User: Which surface of the target does this nanobody cover? The target is a bacterial acyl carrier protein.

Target sequence: MSTFDKVKEVIVDKLGVEEDKIETSSSFVDDLGADSLDTVELIMQLEEEFGIEIPDESAEKMTTVQQAVDYIEENQ

Starting nanobody: QVQLQESGGGLVQAGGSLRLSCTASGRTDDLKAMGWFRQAPGKEREFVATVGRKSGRTDYADSVKGRFTISRDNAKNTVYLQMNSLKPEDTAVYYCAADYDFLTEEERYYDYWGQGTQVTVSS

Backbone model:
């Protein structure tokens, strides 16, 4: 499975959105409807799934699915 | 501290090619991405291309897709921008940029910048 596919599974699990509505360009807040609690839980689950740390400063930059994928691939 | 040095700029006729280089020195082990931006006279600086150090993923501005290729040599801490089929509209100062987090087209996230190298494409 690609990094994108794994990130997509986390998004479906935590946000409950339909898989076919998730694109690399999707904004977590604006397109996928995440609130502030959702974003915290999403970050925590990504850390667990990929075995990485995502500092708050980096998490603040990750507003789209592609940015999350890029962070994971550069930091795993 | 990271220092970035661009080279390879110059004057070329439309349809021609140039290859830009950017070498990073200093604390380079933690760099995650390097890329290129450009600024034409009277315009805002715009994204051109970026590449991830580990993943090798590349991203390009729509205006240069198919004509420009970014690549890197991690052993030399160098990125290259191969510019083919150059147009007068490509005339700009080209800036190398580097970041410690990840690839992005957003210039505000790049912490380190080179001095720039001039590319002039004559018609």
């Amino acid at each position: 499975m690609s990094t994108f596919d794994k990130v997509k599974e986390v998004i479906v699990d935590k946000l409950g959105v339909e898989e076919d509505k998730i694109e690399t360009s999707s904004s977590f807040v604006d397109d996928l409807g995440a609130d502030s609690l959702d974003t915290v839980e999403l970050i925590m689950q990504l850390e667990e799934e990929f075995g990485i740390e995502i500092p708050d400063e980096s998490a603040e930059k990750m507003t789209t699915v592609q940015q999350a994928v890029d962070y994971i691939e550069e930091n795993q | 501290q990271v220092q970035l040095q661009e080279s390879g700029g110059g004057l070329v006729q439309a349809g021609g090619s140039l290859r830009l280089s950017c070498t990073a020195s200093g604390r380079t082990d933690d760099l995650k991405a390097m890329g290129w931006f450009r600024q034409a006279p009277g315009k805002e600086r715009e994204f051109v291309a970026t590449v991830g150090r580990k993943s090798g993923r590349t991203d390009y501005a729509d205006s240069v897709k198919g004509r420009f290729t970014i690549s890197r040599d991690n052993a030399k801490n160098t990125v290259y921008l191969q510019m083919n089929s150059l147009k007068p509209e490509d005339t700009a100062v080209y800036y190398c940029a580097a970041d410690y987090d990840f690839l992005t087209e957003e210039e505000r996230y790049y912490d380190y910048w080179g001095q720039g190298t001039q590319v002039t494409v004559s018609s």

Model: It covers a mostly helical, acidic patch near the target's C-terminus. The binder's CDR2 meets target Gln66, Asp70, Glu74 and Gln76, CDR1 touches Glu74, and CDR3 lies across the stretch from Ser58 to Asn75. Numbering is sequential along each chain, with no antibody scheme. All the structures and outcomes here are model predictions, untested by experiment.

User: Were the binder to carry R57H, how would it fare against the starting design?

Model: Likely worse. In CDR2, the binder's Arg57 rests against target Gln66 and forms a salt bridge with Asp70. The histidine variant has no reliably modelled pose, but a shorter, mostly neutral side chain would probably struggle to keep that bridge.

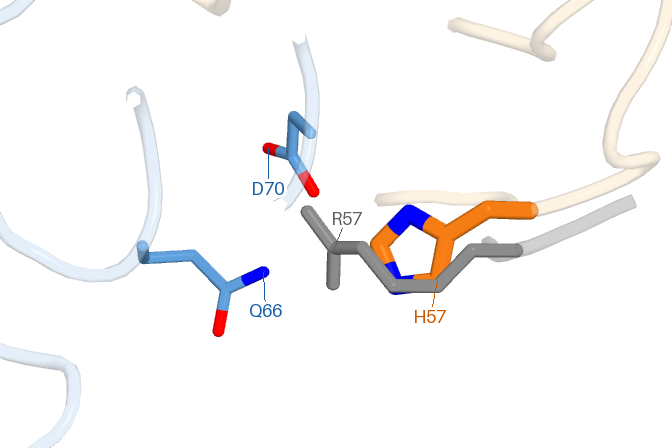
R57H beside target Gln66 and Asp70, with the old side chain gray, the new one orange and target residues blue. Here and below, any dashes link polar atoms that lie close in one sampled model; the text counts only contacts that most of the models share.

User: Up, down or flat: binding after K54R?

Model: Flat, by prediction, so the binder's Lys54 stays. This CDR2 residue lies against target Glu74, hydrogen-bonds to it through its own backbone, and also bonds to the backbone of Gln76. Arginine keeps all that and adds packing on Gln76, suggesting that either long, positive side chain serves.

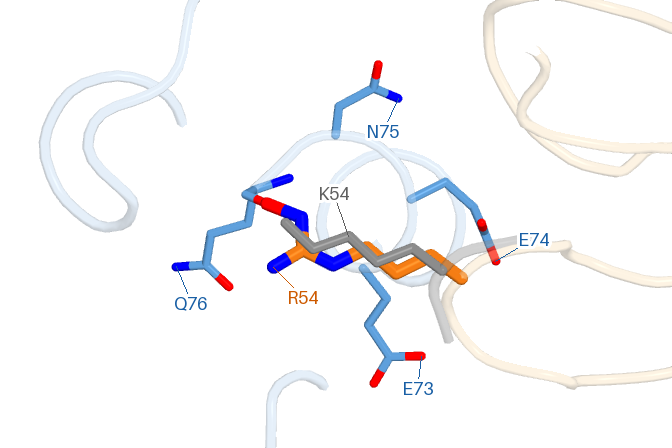
K54R with target Glu73, Glu74, Asn75 and Gln76.

User: Tell me whether E105R leaves binding better or worse.

Model: Better, in the prediction, and it is carried forward. Neither glutamate nor arginine at this CDR3 position keeps a lasting contact with the target, so contacts do not explain the gain. Reversing a negative charge may help at a distance against such an acidic protein.

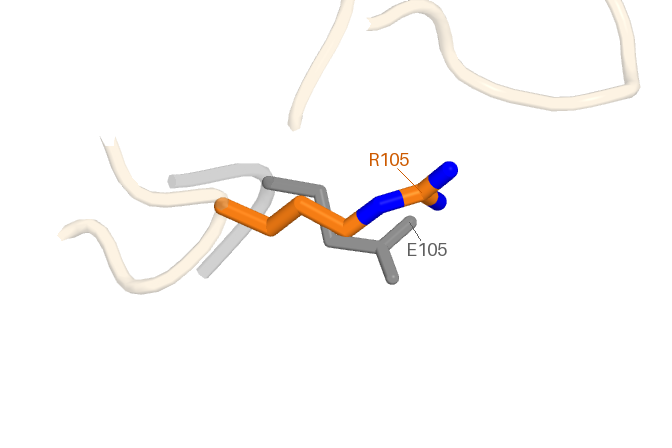
E105R, with no target residue near enough to draw.

User: How would K54S fare against the running best, which now has Arg105?

Model: Likely far worse. The variant cannot be placed on the target with confidence. Since lysine and arginine both work here, I infer that serine lacks the length and charge to lie along target Glu74 and reach Gln76 at the chain's end.

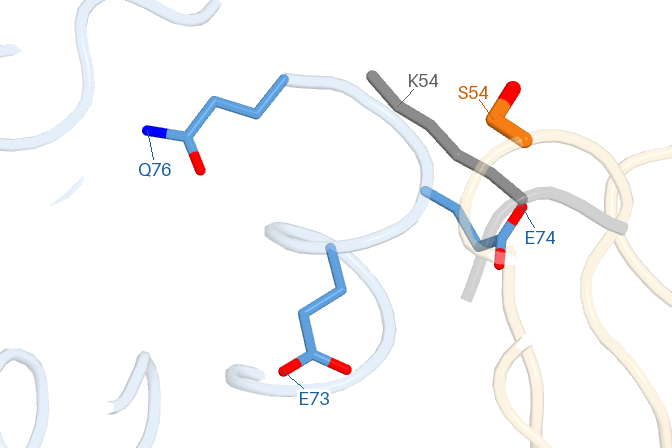
K54S with target Glu73, Glu74 and Gln76.

User: Does R57K send binding up or down, or leave it flat?

Model: Sharply down in the prediction, with no dependable pose. Lysine keeps the charge, so charge alone seems insufficient. Arginine's longer reach and flat guanidinium group may be what let it lie on target Gln66 while pairing with Asp70.

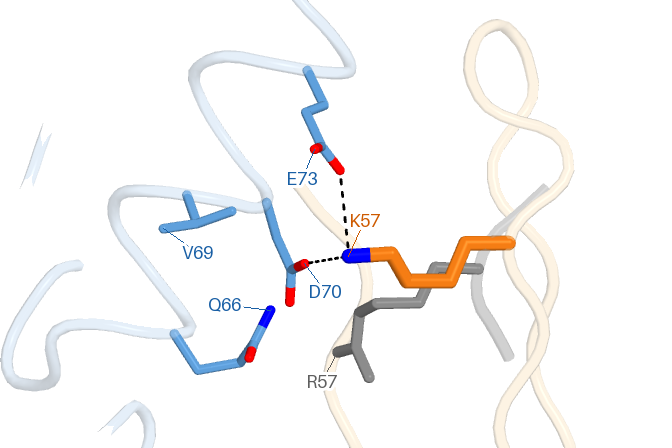
R57K with target Gln66, Val69, Asp70 and Glu73.

User: Is binding better or worse with R53L?

Model: Predicted to be better, and Leu53 joins Arg105 in the running best. The binder's Arg53, in CDR2, hydrogen-bonds to target Glu74 through its backbone, and leucine does the same. The unchanged contact leaves the gain unexplained, though the positive side chain appears dispensable.

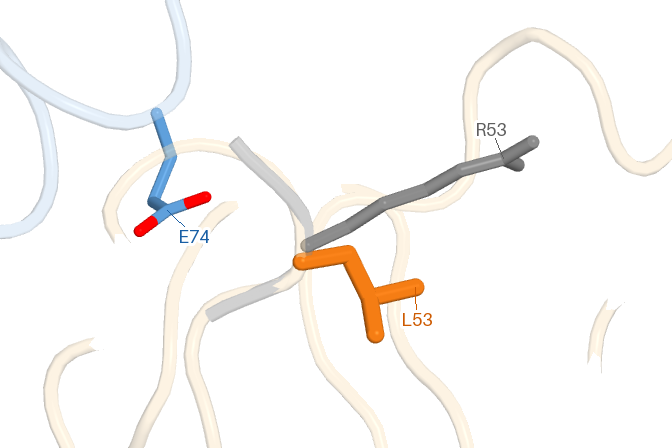
R53L with target Glu74.

User: Were this Leu53 design to carry R57K, how would it do?

Model: Likely far worse, and again no convincing complex emerges. The mutation at 53 apparently does nothing to ease the binder's reliance on arginine against target Gln66 and Asp70.

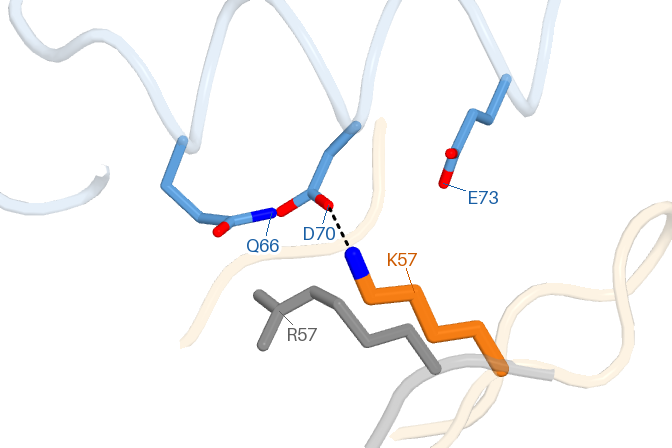
R57K in the Leu53 design, with target Gln66, Asp70 and Glu73.

User: Up, down or flat after R57Y?

Model: Down by a wide margin in the prediction, with the binder's position left uncertain. Tyrosine offers a flat face but cannot form a salt bridge with target Asp70. Taken with histidine and lysine, this suggests the site wants arginine's shape and charge together.

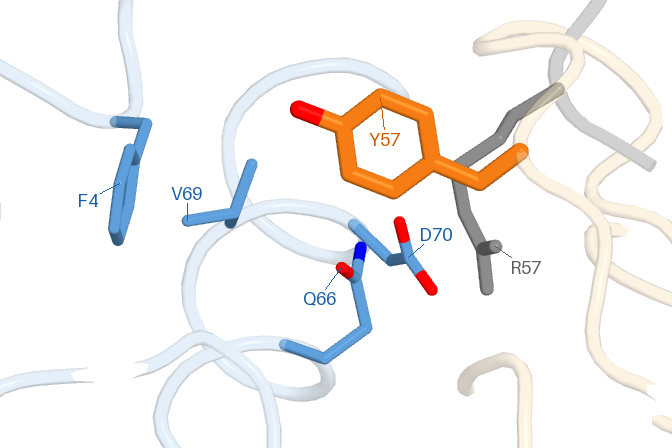
R57Y with target Phe4, Gln66, Val69 and Asp70.

User: Tell me whether S55N binds better or worse than the running best.

Model: Much worse, as modelled. In CDR2, the binder's Ser55 hydrogen-bonds to target Glu74 through both backbone and side chain. Asparagine gives up those bonds for one to Asp70, and the interface shifts.

The binder's Leu53 loses its bond to Glu74, while its Lys32 trades packing on Glu74 and a bond to Asn75 for a salt bridge with Glu74. Binder Asp101 gains packing on target Lys61, and binder Phe102 on Ser58. These additions apparently cannot make up for the disrupted hold on Glu74.

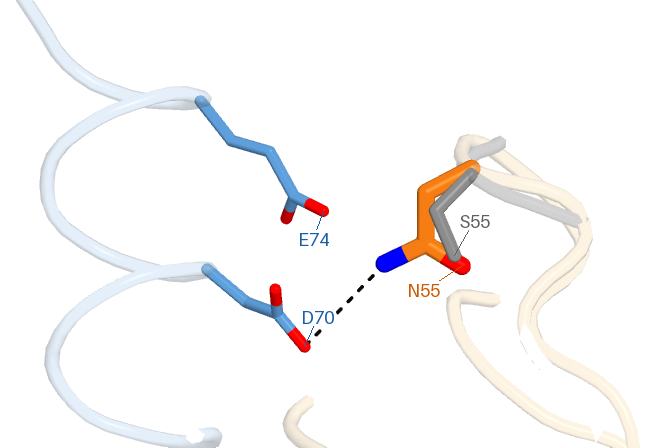
S55N with target Asp70 and Glu74, the old binder laid onto the new pose.

User: How would the binder fare with L103I?

Model: Likely far worse. The binder's Leu103, in CDR3, sits against target Asp70, and the isoleucine variant yields no trustworthy pose. Isoleucine is the same size but branches nearer the backbone, which may spoil the fit or the loop's shape.

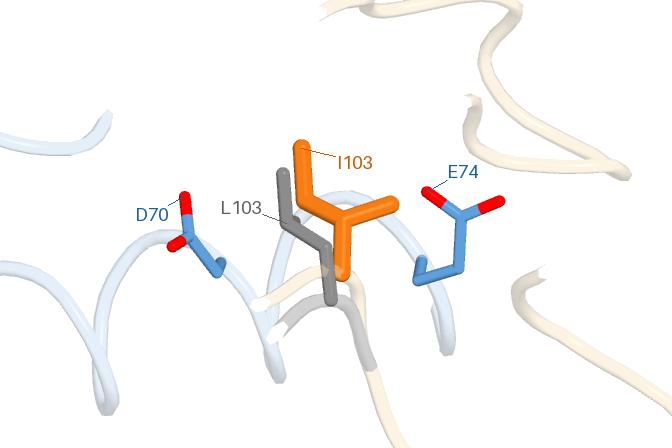
L103I with target Asp70 and Glu74.

User: Up, down or flat for Y109W?

Model: Predicted flat, so the binder's Tyr109 remains. This CDR3 ring leans on target Lys61. Tryptophan keeps that contact and extends to Glu60, while the binder's Asp101 also gains packing on Lys61. Either aromatic seems adequate, and the extra contact brings no clear benefit.

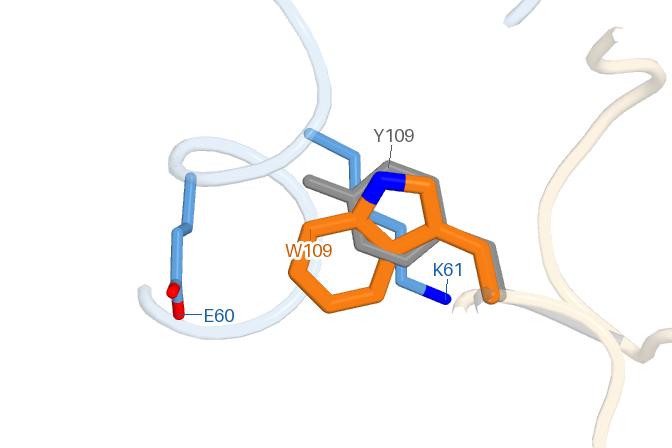
Y109W with target Glu60 and Lys61.

User: Does L53P leave binding better or worse?

Model: Far worse, by prediction, and the pose is unresolved. Both arginine and leucine bond to target Glu74 through the backbone. Proline has no amide hydrogen to donate and restricts the loop, so it probably removes what this position contributes.

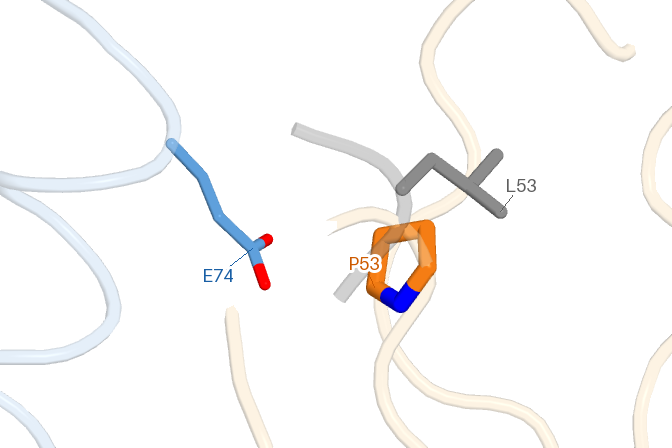
L53P with target Glu74.

User: Were the binder to carry S55G, how would it compare?

Model: Likely much worse, with no well-defined complex. Glycine lacks the hydroxyl that the binder's Ser55 offers target Glu74, and it may also loosen CDR2. Backbone bonding alone does not seem to be enough here.

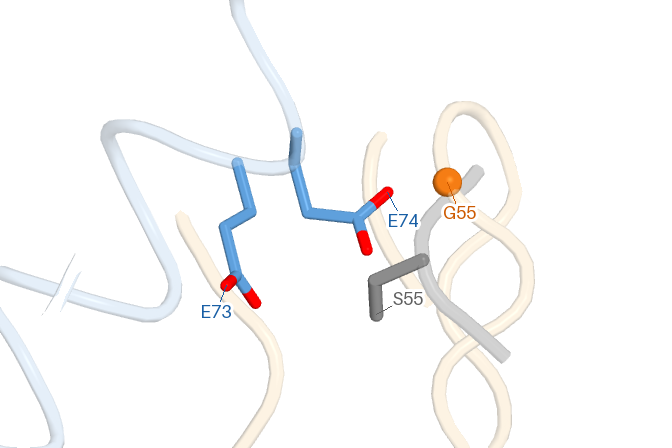
S55G with target Glu73 and Glu74.

User: Which way does binding go after D101T: up, down or flat?

Model: Steeply down, in the prediction. In CDR3, the binder's Asp101 forms a salt bridge with target Lys61, hydrogen-bonds to Ser58, touches Tyr71 and bonds to Asn75 through its backbone. The threonine variant has no credible pose, plausibly because a neutral side chain leaves Lys61 without its partner.

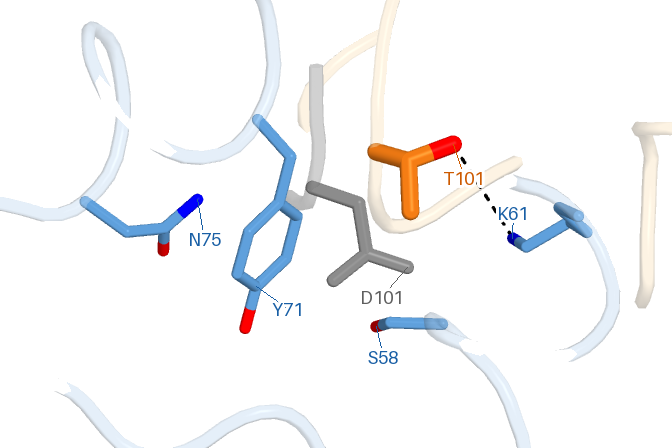
D101T with target Ser58, Lys61, Tyr71 and Asn75.

User: Tell me whether F102Q comes out better or worse.

Model: Predicted to be far worse. The binder's Phe102, in CDR3, nestles among target Lys61, Met62, Gln67, Asp70, Tyr71 and Glu74. With glutamine, the binder cannot be positioned reliably. A flexible, polar side chain probably fills that space poorly compared with a broad hydrophobic ring.

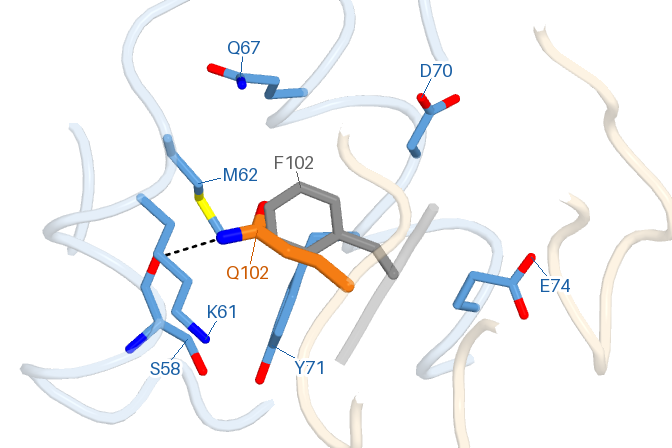
F102Q with target Ser58, Lys61, Met62, Gln67, Asp70, Tyr71 and Glu74.

User: How would a variant with K32T fare against the running best?

Model: Likely far worse, and its placement is in doubt. From CDR1, the binder's Lys32 runs alongside target Glu74 and hydrogen-bonds to Asn75. Threonine is probably too short for that, and it removes a positive charge beside an acidic residue.

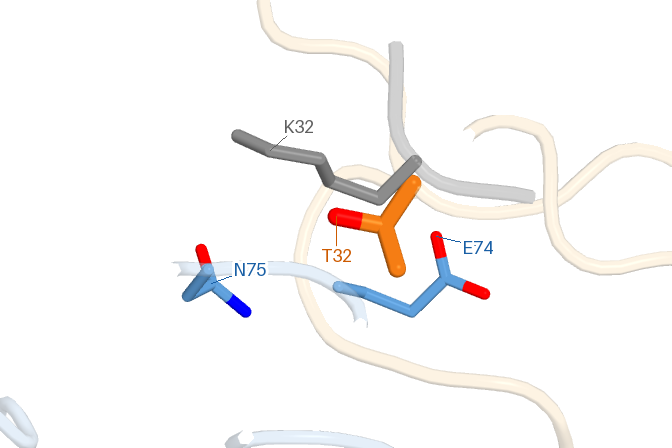
K32T with target Glu74 and Asn75.

User: Up, down or flat with S55T?

Model: Predicted down, though less than with asparagine or glycine. Threonine keeps serine's hydrogen bonds to target Glu74 and adds packing on Glu73 and Glu74, while binder Asp101 gains packing on Lys61. The contacts show no obvious cause for the drop. Perhaps the hydroxyl preserves the pose while the added methyl crowds it.

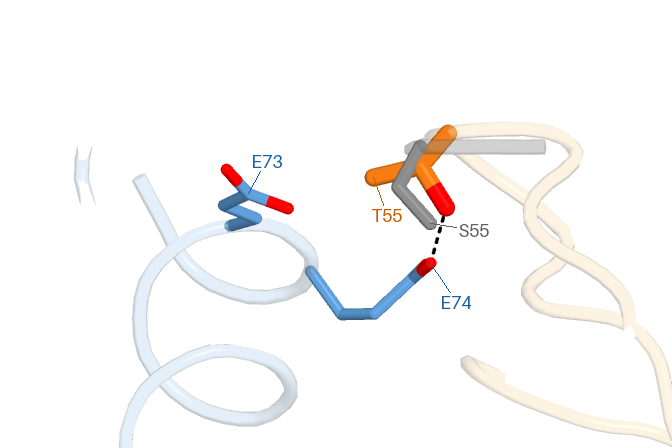
S55T with target Glu73 and Glu74.

User: Tell me whether Y100E fares better or worse than the running best.

Model: Better, as computed, and it is kept. Tyrosine and glutamate at this CDR3 position both only graze target Asn75, so contacts do not account for the improvement. An effect on the loop that presents the binder's Asp101 and Phe102 is possible.

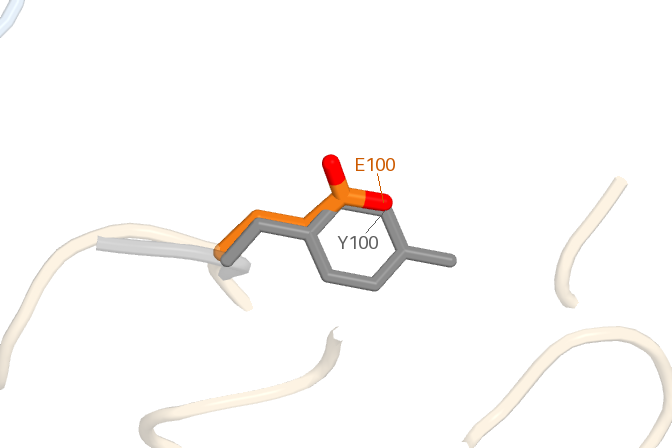
Y100E, with no target residue close enough to draw.

User: Which design is best overall?

Model: The one carrying R53L, Y100E and E105R. It is predicted to bind far better than the start, although confidence in its modelled interface is only moderate.

Final nanobody: QVQLQESGGGLVQAGGSLRLSCTASGRTDDLKAMGWFRQAPGKEREFVATVGLKSGRTDYADSVKGRFTISRDNAKNTVYLQMNSLKPEDTAVYYCAADEDFLTREERYYDYWGQGTQVTVSS

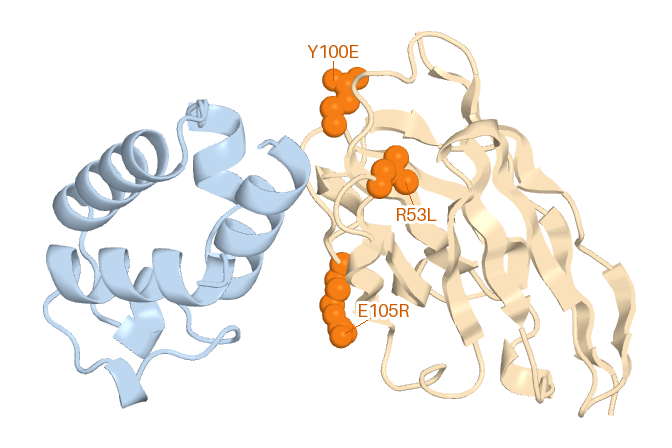
The whole final complex, with the target pale blue, the binder pale orange and the side chains that differ from the start as orange spheres.

User: So what does this target want from a binder?

Model: The predictions favor a close hold on target Glu74. On the binder, that means serine's small hydroxyl at 55, a backbone free to hydrogen-bond at 53, lysine or arginine at 54, and a long lysine at 32 that also reaches Asn75. Target Asp70 is best met by arginine at 57 and leucine at 103. Target Lys61 suits aspartate at 101 and an aromatic at 109, while phenylalanine at 102 fills the space by target Met62 and Tyr71.

The predicted gains come from the binder's Leu53, Glu100 and Arg105, whose side chains hardly touch the target, if at all. They shift charge in both directions, so simply making the binder more positive is no rule. The predictions favor varying such peripheral side chains while avoiding proline at 53, short side chains at 32 and 54, and loss of the charge at 101 or the ring at 102. Even close substitutes look costly at 55, 57 and 103.